Biochemist: This site on the endoribonuclease YbeY mixes greasy side chains with charged ones and exposed backbone. How does a nanobody cover the former without stranding polar groups that water would otherwise satisfy?

The target sequence: MHLILNNFKSSKFIKLSKAEILNIVEEVLKTVEYKFTKNHQLNLSFVSSEEMKLLNKTYRNKDKPTNVLSFEMPKNFPVGDEKTLIGEIALCEEIIYEESKKYKKIFENRLKHMIIHGLLHLIGFDHVNKDEGNKMESVEKKIMKSISAGDPY

The starting nanobody: QVQLQESGGGLVQAGGSLRLSCAASGNIDGIYLMGWYRQAPGKERELVASIMRLGSAMYADSVKGRFTISRDNAKNTVYLQMNSLKPEDTAVYYCAAAVVKPDKDSGRIKIDATYWGQGTQVTVSS

A model of the two together, with the target as the first chain:
């Protein structure tokens, strides 16, 4: 599959390589038995707190920054080609860094968790009710353990 | 309402370059995706390139490596840089934009409306 990273090299805190992020993404997809090919694409964009605040206001009607936002392909946009774009994930490294300090997590492990969390949202997991939330958290813990990134909860 | 105004089309010899522009105006805050489509005589409209709100781009296989889509947020304008043009690139090129509504509870996106430009002719002579 193709992993696209935007604003990655302007990061202040990220020590992960593109290859490491791709391995995490593929581990998520394999764990949940999501079939993918070399033609599948996922885009990750690293954004400032100011940009994340604007995105969160525009698309969630919440006038504050957040750690991660997931953006699926709109189903009725006339794309013409049946490309397999899984979606787009916005990550705010500043907020993730602040959260890692607040929750006493290693920054890279918090970042890995947010990538996993955002990707699970794109492929249909949700926190709308307790049962869906417990299932999503269980899958997140399993994946985090498999990549030796600690317990996210 | 969103209005899309295309420019930059014209006549060019094979191997040449053109840069298309599409300026968006009106209620542009909710624009989520923008793209370029083309339609040659006797053919169906096809995707050329699209760009998501965060700058992620998709391309038709026929234009990969030759065309680049980009976005200038300050000008609310999307560009298509077309290099190494071929006669088979001859078509009317249309700009399109998808506007979405906020969803407070999930990452699910609802398109509110899709807007199209009037098109700009690109003709590549041999």

Structural biologist: We can take that mutant by mutant. Every structure and change in binding here is computed, with none measured at the bench. Numbering runs sequentially along each chain, without an antibody scheme. Substitutions are always in the binder, and three-letter names mean target residues unless I say otherwise.

Biochemist: Take alanine 57 to leucine in CDR2, with lysine 104 to leucine and serine 106 to histidine in CDR3. The alanine grazes Gln41, the lysine rests on Asn61, and the serine brushes Arg60 and Asp126. Do these give the target a stronger partner?

Structural biologist: No, the prediction is an equivalent one, so the starting design remains the current lead. The histidine's backbone hydrogen-bonds to His121, but neither leucine finds a firm contact, so their greasy surface probably goes unused.

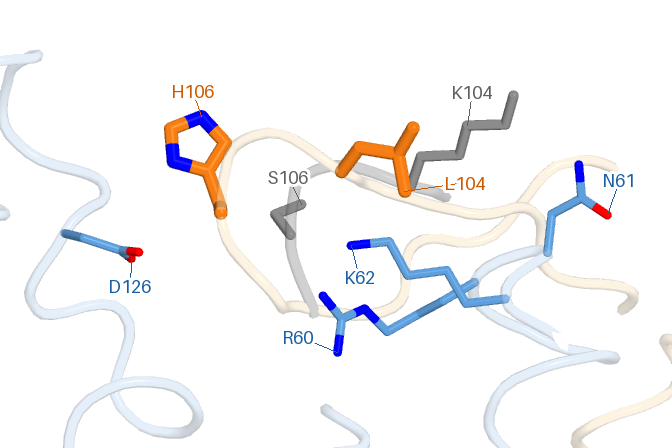
Serine 106 to histidine and lysine 104 to leucine near Arg60, Asn61, Lys62 and Asp126, with old side chains gray, new ones orange and target residues blue. Only one of the repeated predictions is pictured each time, with dashes for its possible hydrogen bonds; the text follows the consensus of the predictions, so the two can differ.

Biochemist: In CDR3, aspartate 103 shares a backbone hydrogen bond with Tyr59, and threonine 114 lies against Phe77. Would aspartate 103 to asparagine with threonine 114 to isoleucine leave binding unaffected?

Structural biologist: No, predicted binding rises, and this becomes the current lead. Both contacts persist, and the asparagine adds a backbone hydrogen bond to Arg60. Isoleucine may also suit an aromatic neighbor better, but either substitution could be responsible.

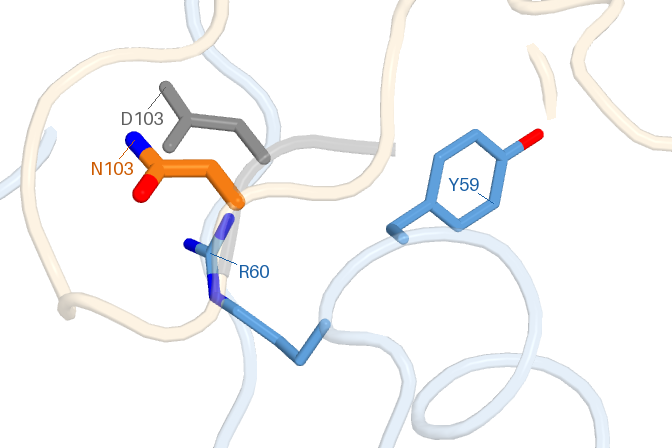
Aspartate 103 to asparagine beside Tyr59 and Arg60.

Biochemist: Methionine 52 in CDR2 touches Phe71, Met73, Leu85 and Glu88. Does methionine 52 to threonine reduce affinity?

Structural biologist: No, computed affinity is about the same, and the current lead stays. Threonine gives up the hydrophobic contacts but hydrogen-bonds to Glu88, perhaps an even trade.

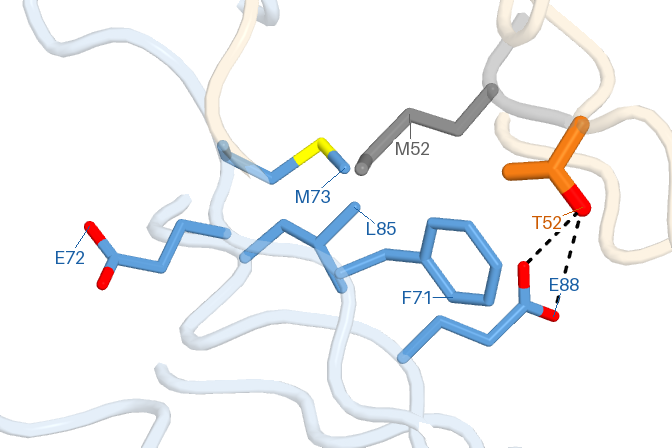
Methionine 52 to threonine among Phe71, Met73, Leu85 and Glu88.

Biochemist: Consider arginine 53 to leucine, serine 56 to asparagine and proline 102 to arginine. In CDR2, the arginine lies along Leu55 and hydrogen-bonds to Tyr59, while the serine bonds to Asn43 and Glu88. The CDR3 proline meets Arg60 and Asn61. Worth it?

Structural biologist: Probably not; binding is predicted to fall. The leucine keeps the packing but cannot hydrogen-bond to Tyr59. The asparagine bonds to Asn6, Ser45 and Glu88, and the new arginine turns to Thr58 and Tyr59. The lost bond or the lost rigidity of proline could matter.

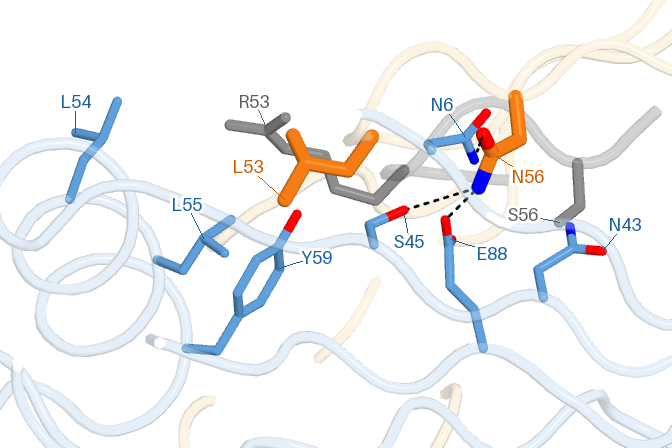
Serine 56 to asparagine and arginine 53 to leucine near Asn6, Ser45, Leu55, Tyr59 and Glu88.

Biochemist: Explain the effect of isoleucine 31 to leucine, arginine 53 to glutamate and serine 56 to aspartate. The last two have the contacts just described, and the CDR1 isoleucine's backbone bonds to Tyr59.

Structural biologist: They impair modelled binding. The leucine loses that bond, although the glutamate still bonds to Tyr59. The aspartate reaches Asn6 and Asn43 but sits near the negative Glu88, so repulsion plausibly contributes.

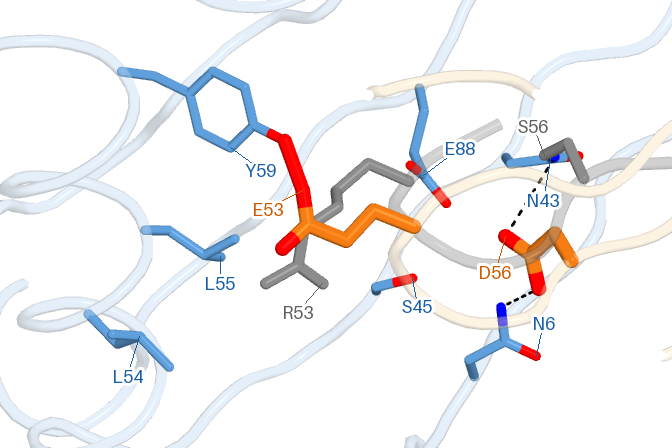
Serine 56 to aspartate and arginine 53 to glutamate near Asn6, Asn43, Tyr59 and Glu88.

Biochemist: Leucine 54 in CDR2 nestles among Leu55, Phe71, Glu88 and Ala90. Does leucine 54 to valine, with arginine 53 to asparagine and proline 102 to lysine, make a stronger partner?

Structural biologist: No, a weaker one is predicted, and the binder shifts position. Valine leaves Phe71, Glu88 and Ala90 for the helix bearing the target's Glu51, Leu54 and Leu55. The asparagine and lysine only skim Tyr59. Shortening the CDR2 side chains may loosen the fit.

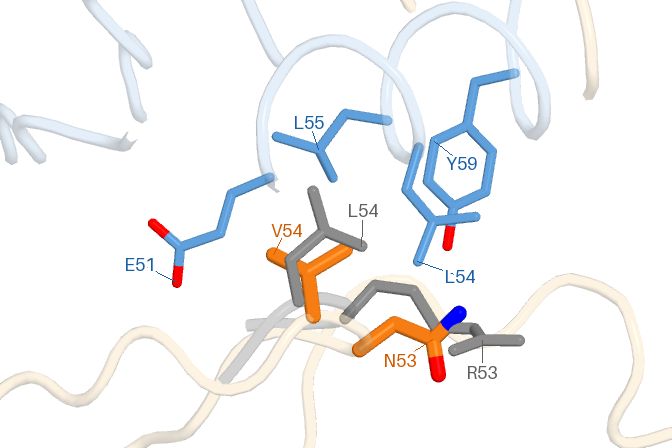
Leucine 54 to valine and arginine 53 to asparagine near the target's Glu51, Leu54, Leu55 and Tyr59, with the old binder laid onto the new pose.

Biochemist: Glycine 55 in CDR2 bonds to Glu88 through its backbone, and proline 102 still meets Arg60 and Asn61. Is binding indifferent to glycine 55 to alanine plus proline 102 to tyrosine?

Structural biologist: No, it is expected to drop. Alanine makes no lasting contact, and tyrosine keeps only Arg60. Glycine and proline both shape loops, so either replacement could disturb the backbone. Every mutant replacing this proline fares worse, though none replaces it alone.

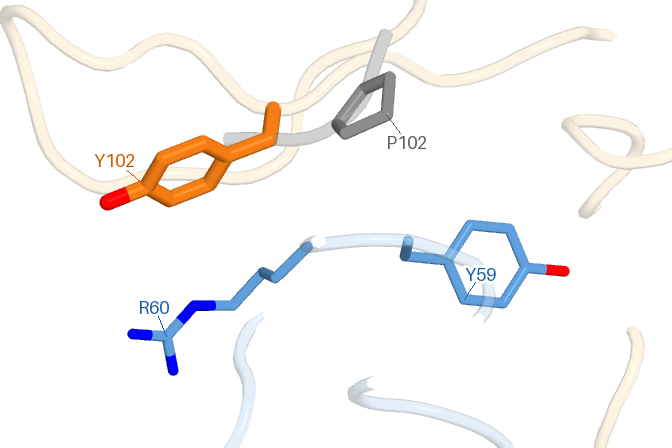
Proline 102 to tyrosine near Tyr59 and Arg60, with the old binder laid onto the new pose.

Biochemist: Alanine 57 grazes Gln41, and aspartate 105 in CDR3 hardly reaches Arg60. Do alanine 57 to proline and aspartate 105 to phenylalanine lower affinity?

Structural biologist: Yes, in the model they do. The proline stays marginal, and the phenylalanine just brushes Val128. These contacts don't explain the loss.

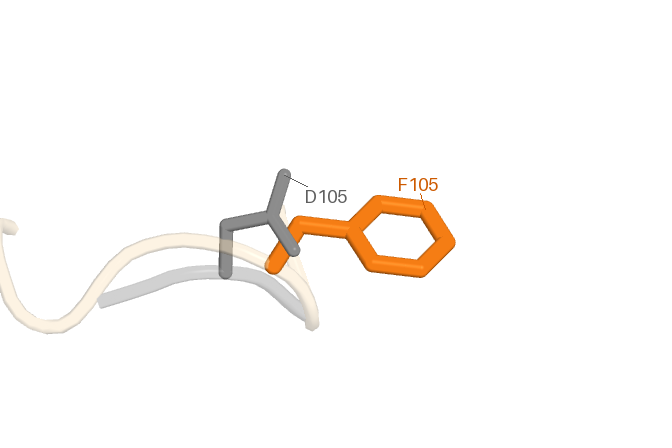
Aspartate 105 to phenylalanine, with no target residue close enough to draw.

Biochemist: Alanine 98 in CDR3 has no stable contact in the current lead. Is alanine 98 to tyrosine worthwhile?

Structural biologist: Probably, yes. A gain is predicted, making this the current lead. The ring settles against Phe77 and Pro78, while the binder's Tyr37 loses its contacts there. Tyrosine likely fills space over this hydrophobic loop that alanine cannot reach.

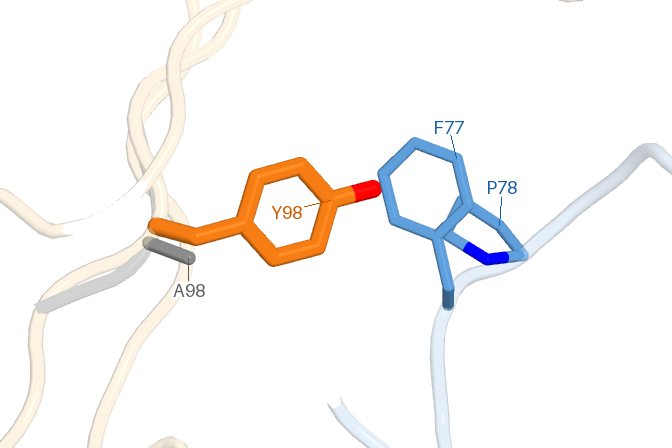
Alanine 98 to tyrosine beside Phe77 and Pro78.

Biochemist: Arginine 108 in CDR3 only skirts Glu72, His121, Gly124 and Asp126. What does arginine 108 to tyrosine do?

Structural biologist: It weakens predicted binding. The ring contacts Ser70, His121 and Leu122 and hydrogen-bonds to Glu72, but the binder moves. Its Tyr32 lets go of Pro74 and its Met52 of Phe71, which may outweigh the local gain.

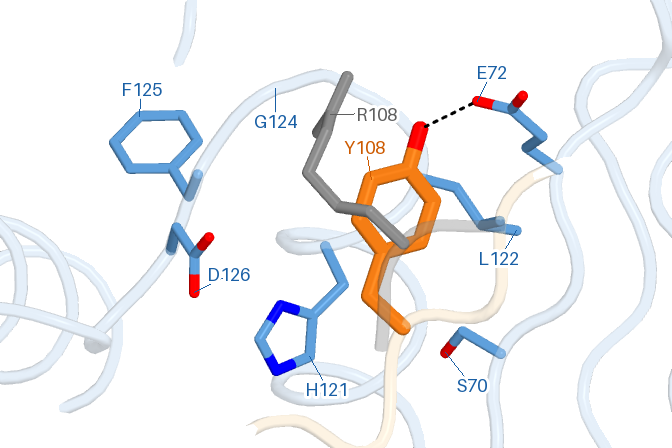
Arginine 108 to tyrosine near Ser70, Glu72, His121 and Leu122.

Biochemist: Combine arginine 108 to tyrosine with glycine 30 to leucine and lysine 104 to glutamate. The CDR1 glycine grazes Thr58 and Tyr59, and the lysine touches Asn61 and Lys62. A stronger partner than the current lead?

Structural biologist: No, a comparable one by prediction, so it isn't kept. The pose shifts again, with the tyrosine against the same residues. Leucine leans on Tyr59, and glutamate hydrogen-bonds to Asn61 and, by its backbone, to Arg60 and Lys62. Together they seem to offset the tyrosine's cost.

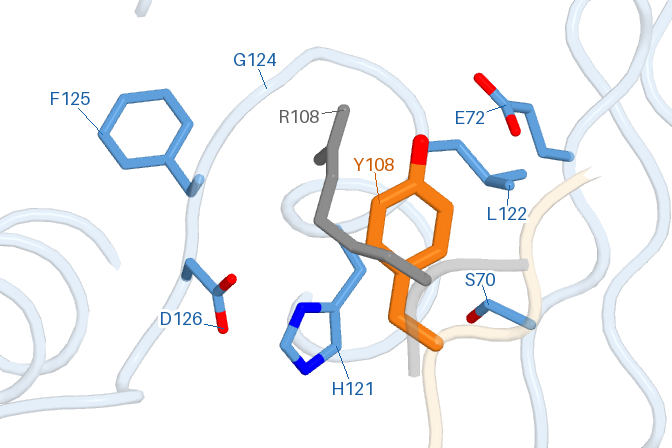
Arginine 108 to tyrosine in this combination, near Ser70, Glu72, His121 and Leu122.

Biochemist: Suppose arginine 108 to tyrosine comes with serine 56 to asparagine and methionine 58 to asparagine. The serine bonds to Asn43 and Glu88, and the CDR2 methionine touches Met73 and Leu85. Is binding unaffected?

Structural biologist: No, computed binding improves, and all three enter the current lead. In a shifted pose, the binder's Asn56 bonds to Asn6 and Glu88, its Asn58 meets Val79, and its Tyr108 contacts Glu72, His121 and Leu122. Its Tyr32 also gains a bond to Glu88. Since the new tyrosine hurts alone, the CDR2 pair may accommodate the shift, though I can't separate their roles.

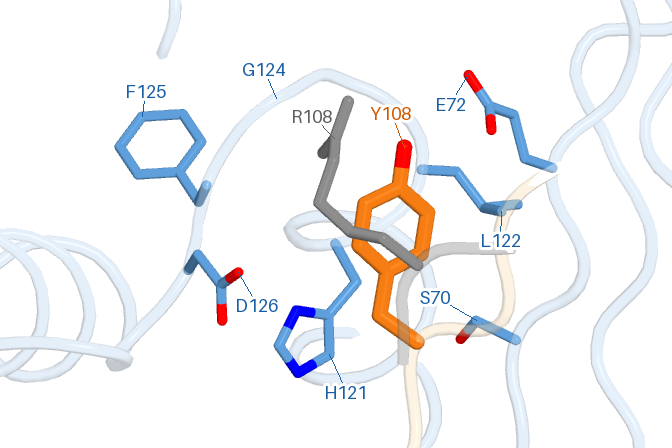
Arginine 108 to tyrosine in this mutant, near Glu72, His121 and Leu122.

Biochemist: Glycine 107 in CDR3 pairs backbone to backbone with Ser70. Does glycine 107 to proline cost affinity?

Structural biologist: Yes, predicted affinity falls. Proline keeps that bond and adds contact with His121, but the binder's Asn103 loses Arg60 and its Lys64 loses a salt bridge to Asp81. The rigid ring may strain the loop.

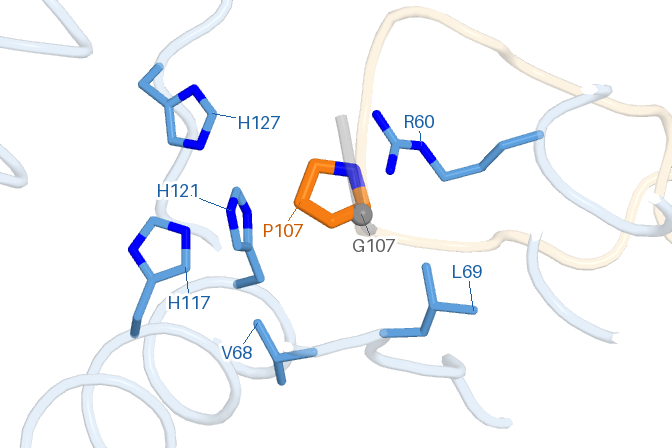
Glycine 107 to proline near Arg60, Val68, Leu69 and His121.

Biochemist: Tyrosine 32 in CDR1 rests against Tyr59, Phe71 and Glu88, hydrogen-bonding to the last. Is tyrosine 32 to aspartate a good trade?

Structural biologist: Probably not; a large loss of binding is predicted. Aspartate still touches both aromatics but loses Glu88, and it puts a charge in greasy surroundings.

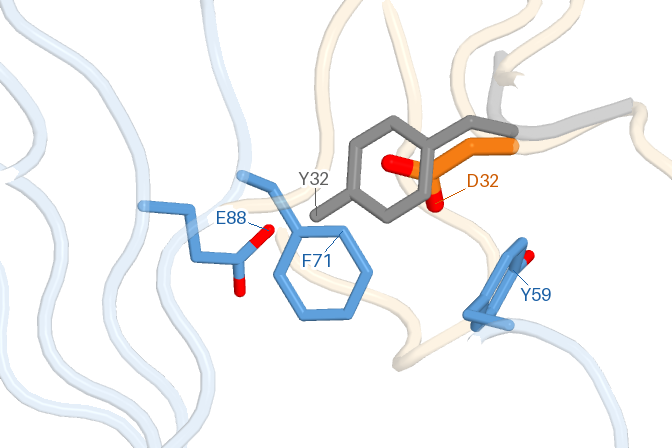
Tyrosine 32 to aspartate near Tyr59, Phe71 and Glu88.

Biochemist: Then explain what tyrosine 32 to isoleucine does among those same neighbors.

Structural biologist: It also impairs modelled binding severely. Isoleucine likewise keeps the aromatics and misses Glu88, so charge cannot be the whole explanation. The position apparently needs tyrosine's ring, its hydroxyl, or both.

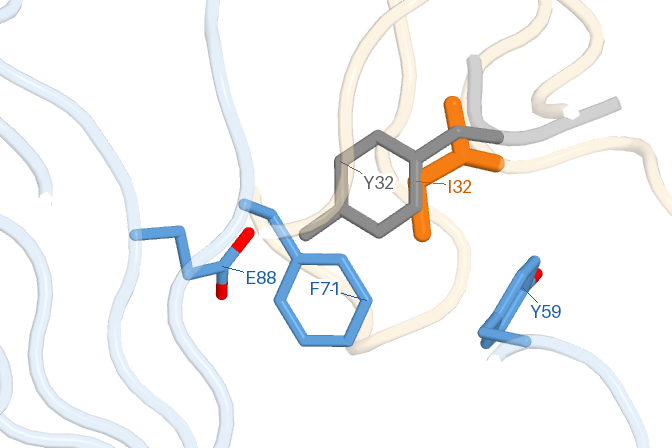
Tyrosine 32 to isoleucine near Tyr59, Phe71 and Glu88.

Biochemist: Glycine 30 now just skims Tyr59. Does glycine 30 to leucine, by itself, give a stronger partner?

Structural biologist: Yes, a stronger one is predicted, and it becomes the current lead. Leucine only brushes Thr58 and Tyr59, which hardly explains the gain. The effect may be indirect, since the binder's Leu54 regains Phe71 and its Tyr108 bonds to the His121 backbone.

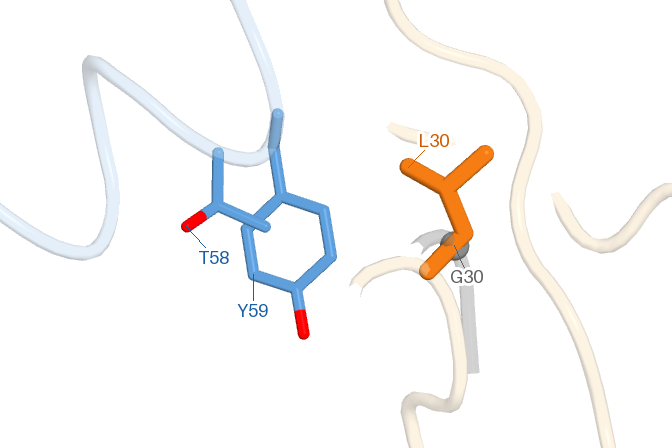
Glycine 30 to leucine beside Thr58 and Tyr59.

Biochemist: That leucine sits lightly, and asparagine 58 touches Val79. Would leucine 30 to phenylalanine with asparagine 58 to glycine leave binding alone?

Structural biologist: No, expected binding drops. Phenylalanine rests on Thr58, but glycine nearly loses Val79, and the binder's Leu54 slips off Phe71. Either substitution might unsettle the fit.

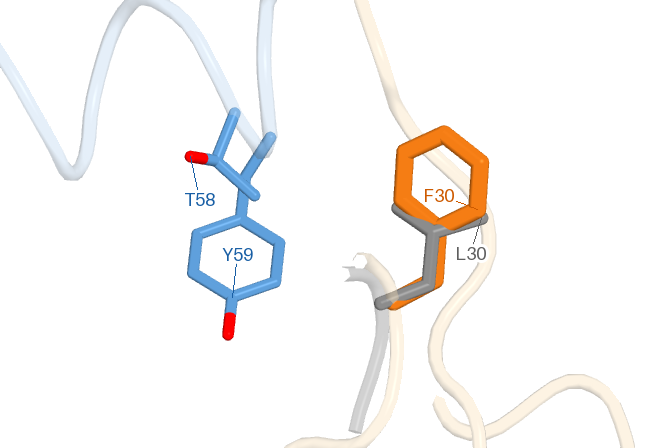
Leucine 30 to phenylalanine beside Thr58 and Tyr59.

Biochemist: Lysine 110 in CDR3 lies against Glu72. Does lysine 110 to leucine reduce affinity?

Structural biologist: No, predicted affinity is essentially unchanged, and the current lead stays. Leucine lies against Glu72 too, suggesting that the positive charge contributes little.

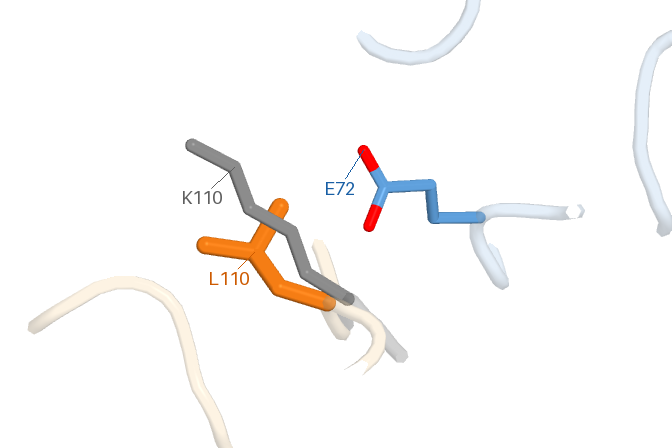
Lysine 110 to leucine beside Glu72.

Biochemist: Which design comes out best overall?

Structural biologist: The current lead, with a confidently modelled interface and far better predicted binding than the start. It carries leucine 30, asparagines 56, 58 and 103, tyrosines 98 and 108, and isoleucine 114.

Its sequence: QVQLQESGGGLVQAGGSLRLSCAASGNIDLIYLMGWYRQAPGKERELVASIMRLGNANYADSVKGRFTISRDNAKNTVYLQMNSLKPEDTAVYYCAAYVVKPNKDSGYIKIDAIYWGQGTQVTVSS

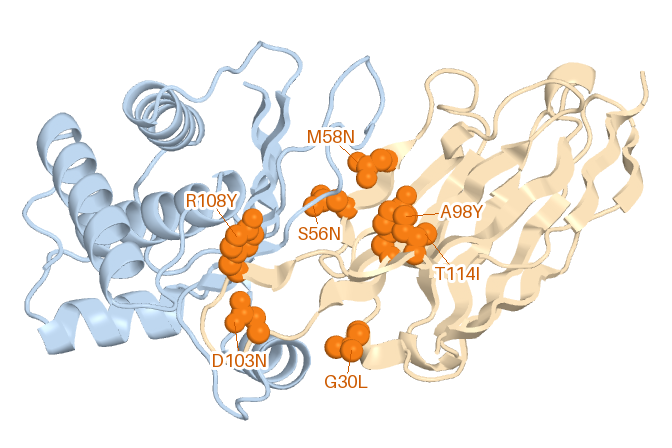
The whole final complex, with the target pale blue, the binder pale orange and side chains that differ from the start as orange spheres.

Biochemist: So what does this target want from a binder?

Structural biologist: The predictions most clearly favor tyrosine at binder position 32, spanning Phe71 and Glu88, and at 98, over the Phe77 loop. They prefer leucine to glycine at 30. With less certainty, they favor leucine at 54 against Leu55 and Phe71, and a neutral hydrogen-bonding side chain at 56 beside Glu88. The CDR3 backbone holds Tyr59, Arg60, Ser70 and Glu72, with asparagine at 103 and flexible glycine at 107. Tyrosine at 108 is favored only alongside the asparagines at 56 and 58.

They disfavor shrinking position 32 and stiffening 107. Combined substitutions also warn against an acid beside Glu88 and against replacing the binder's Arg53, Gly55 or Pro102. An added contact seems to help only when the rest of the interface can accommodate it.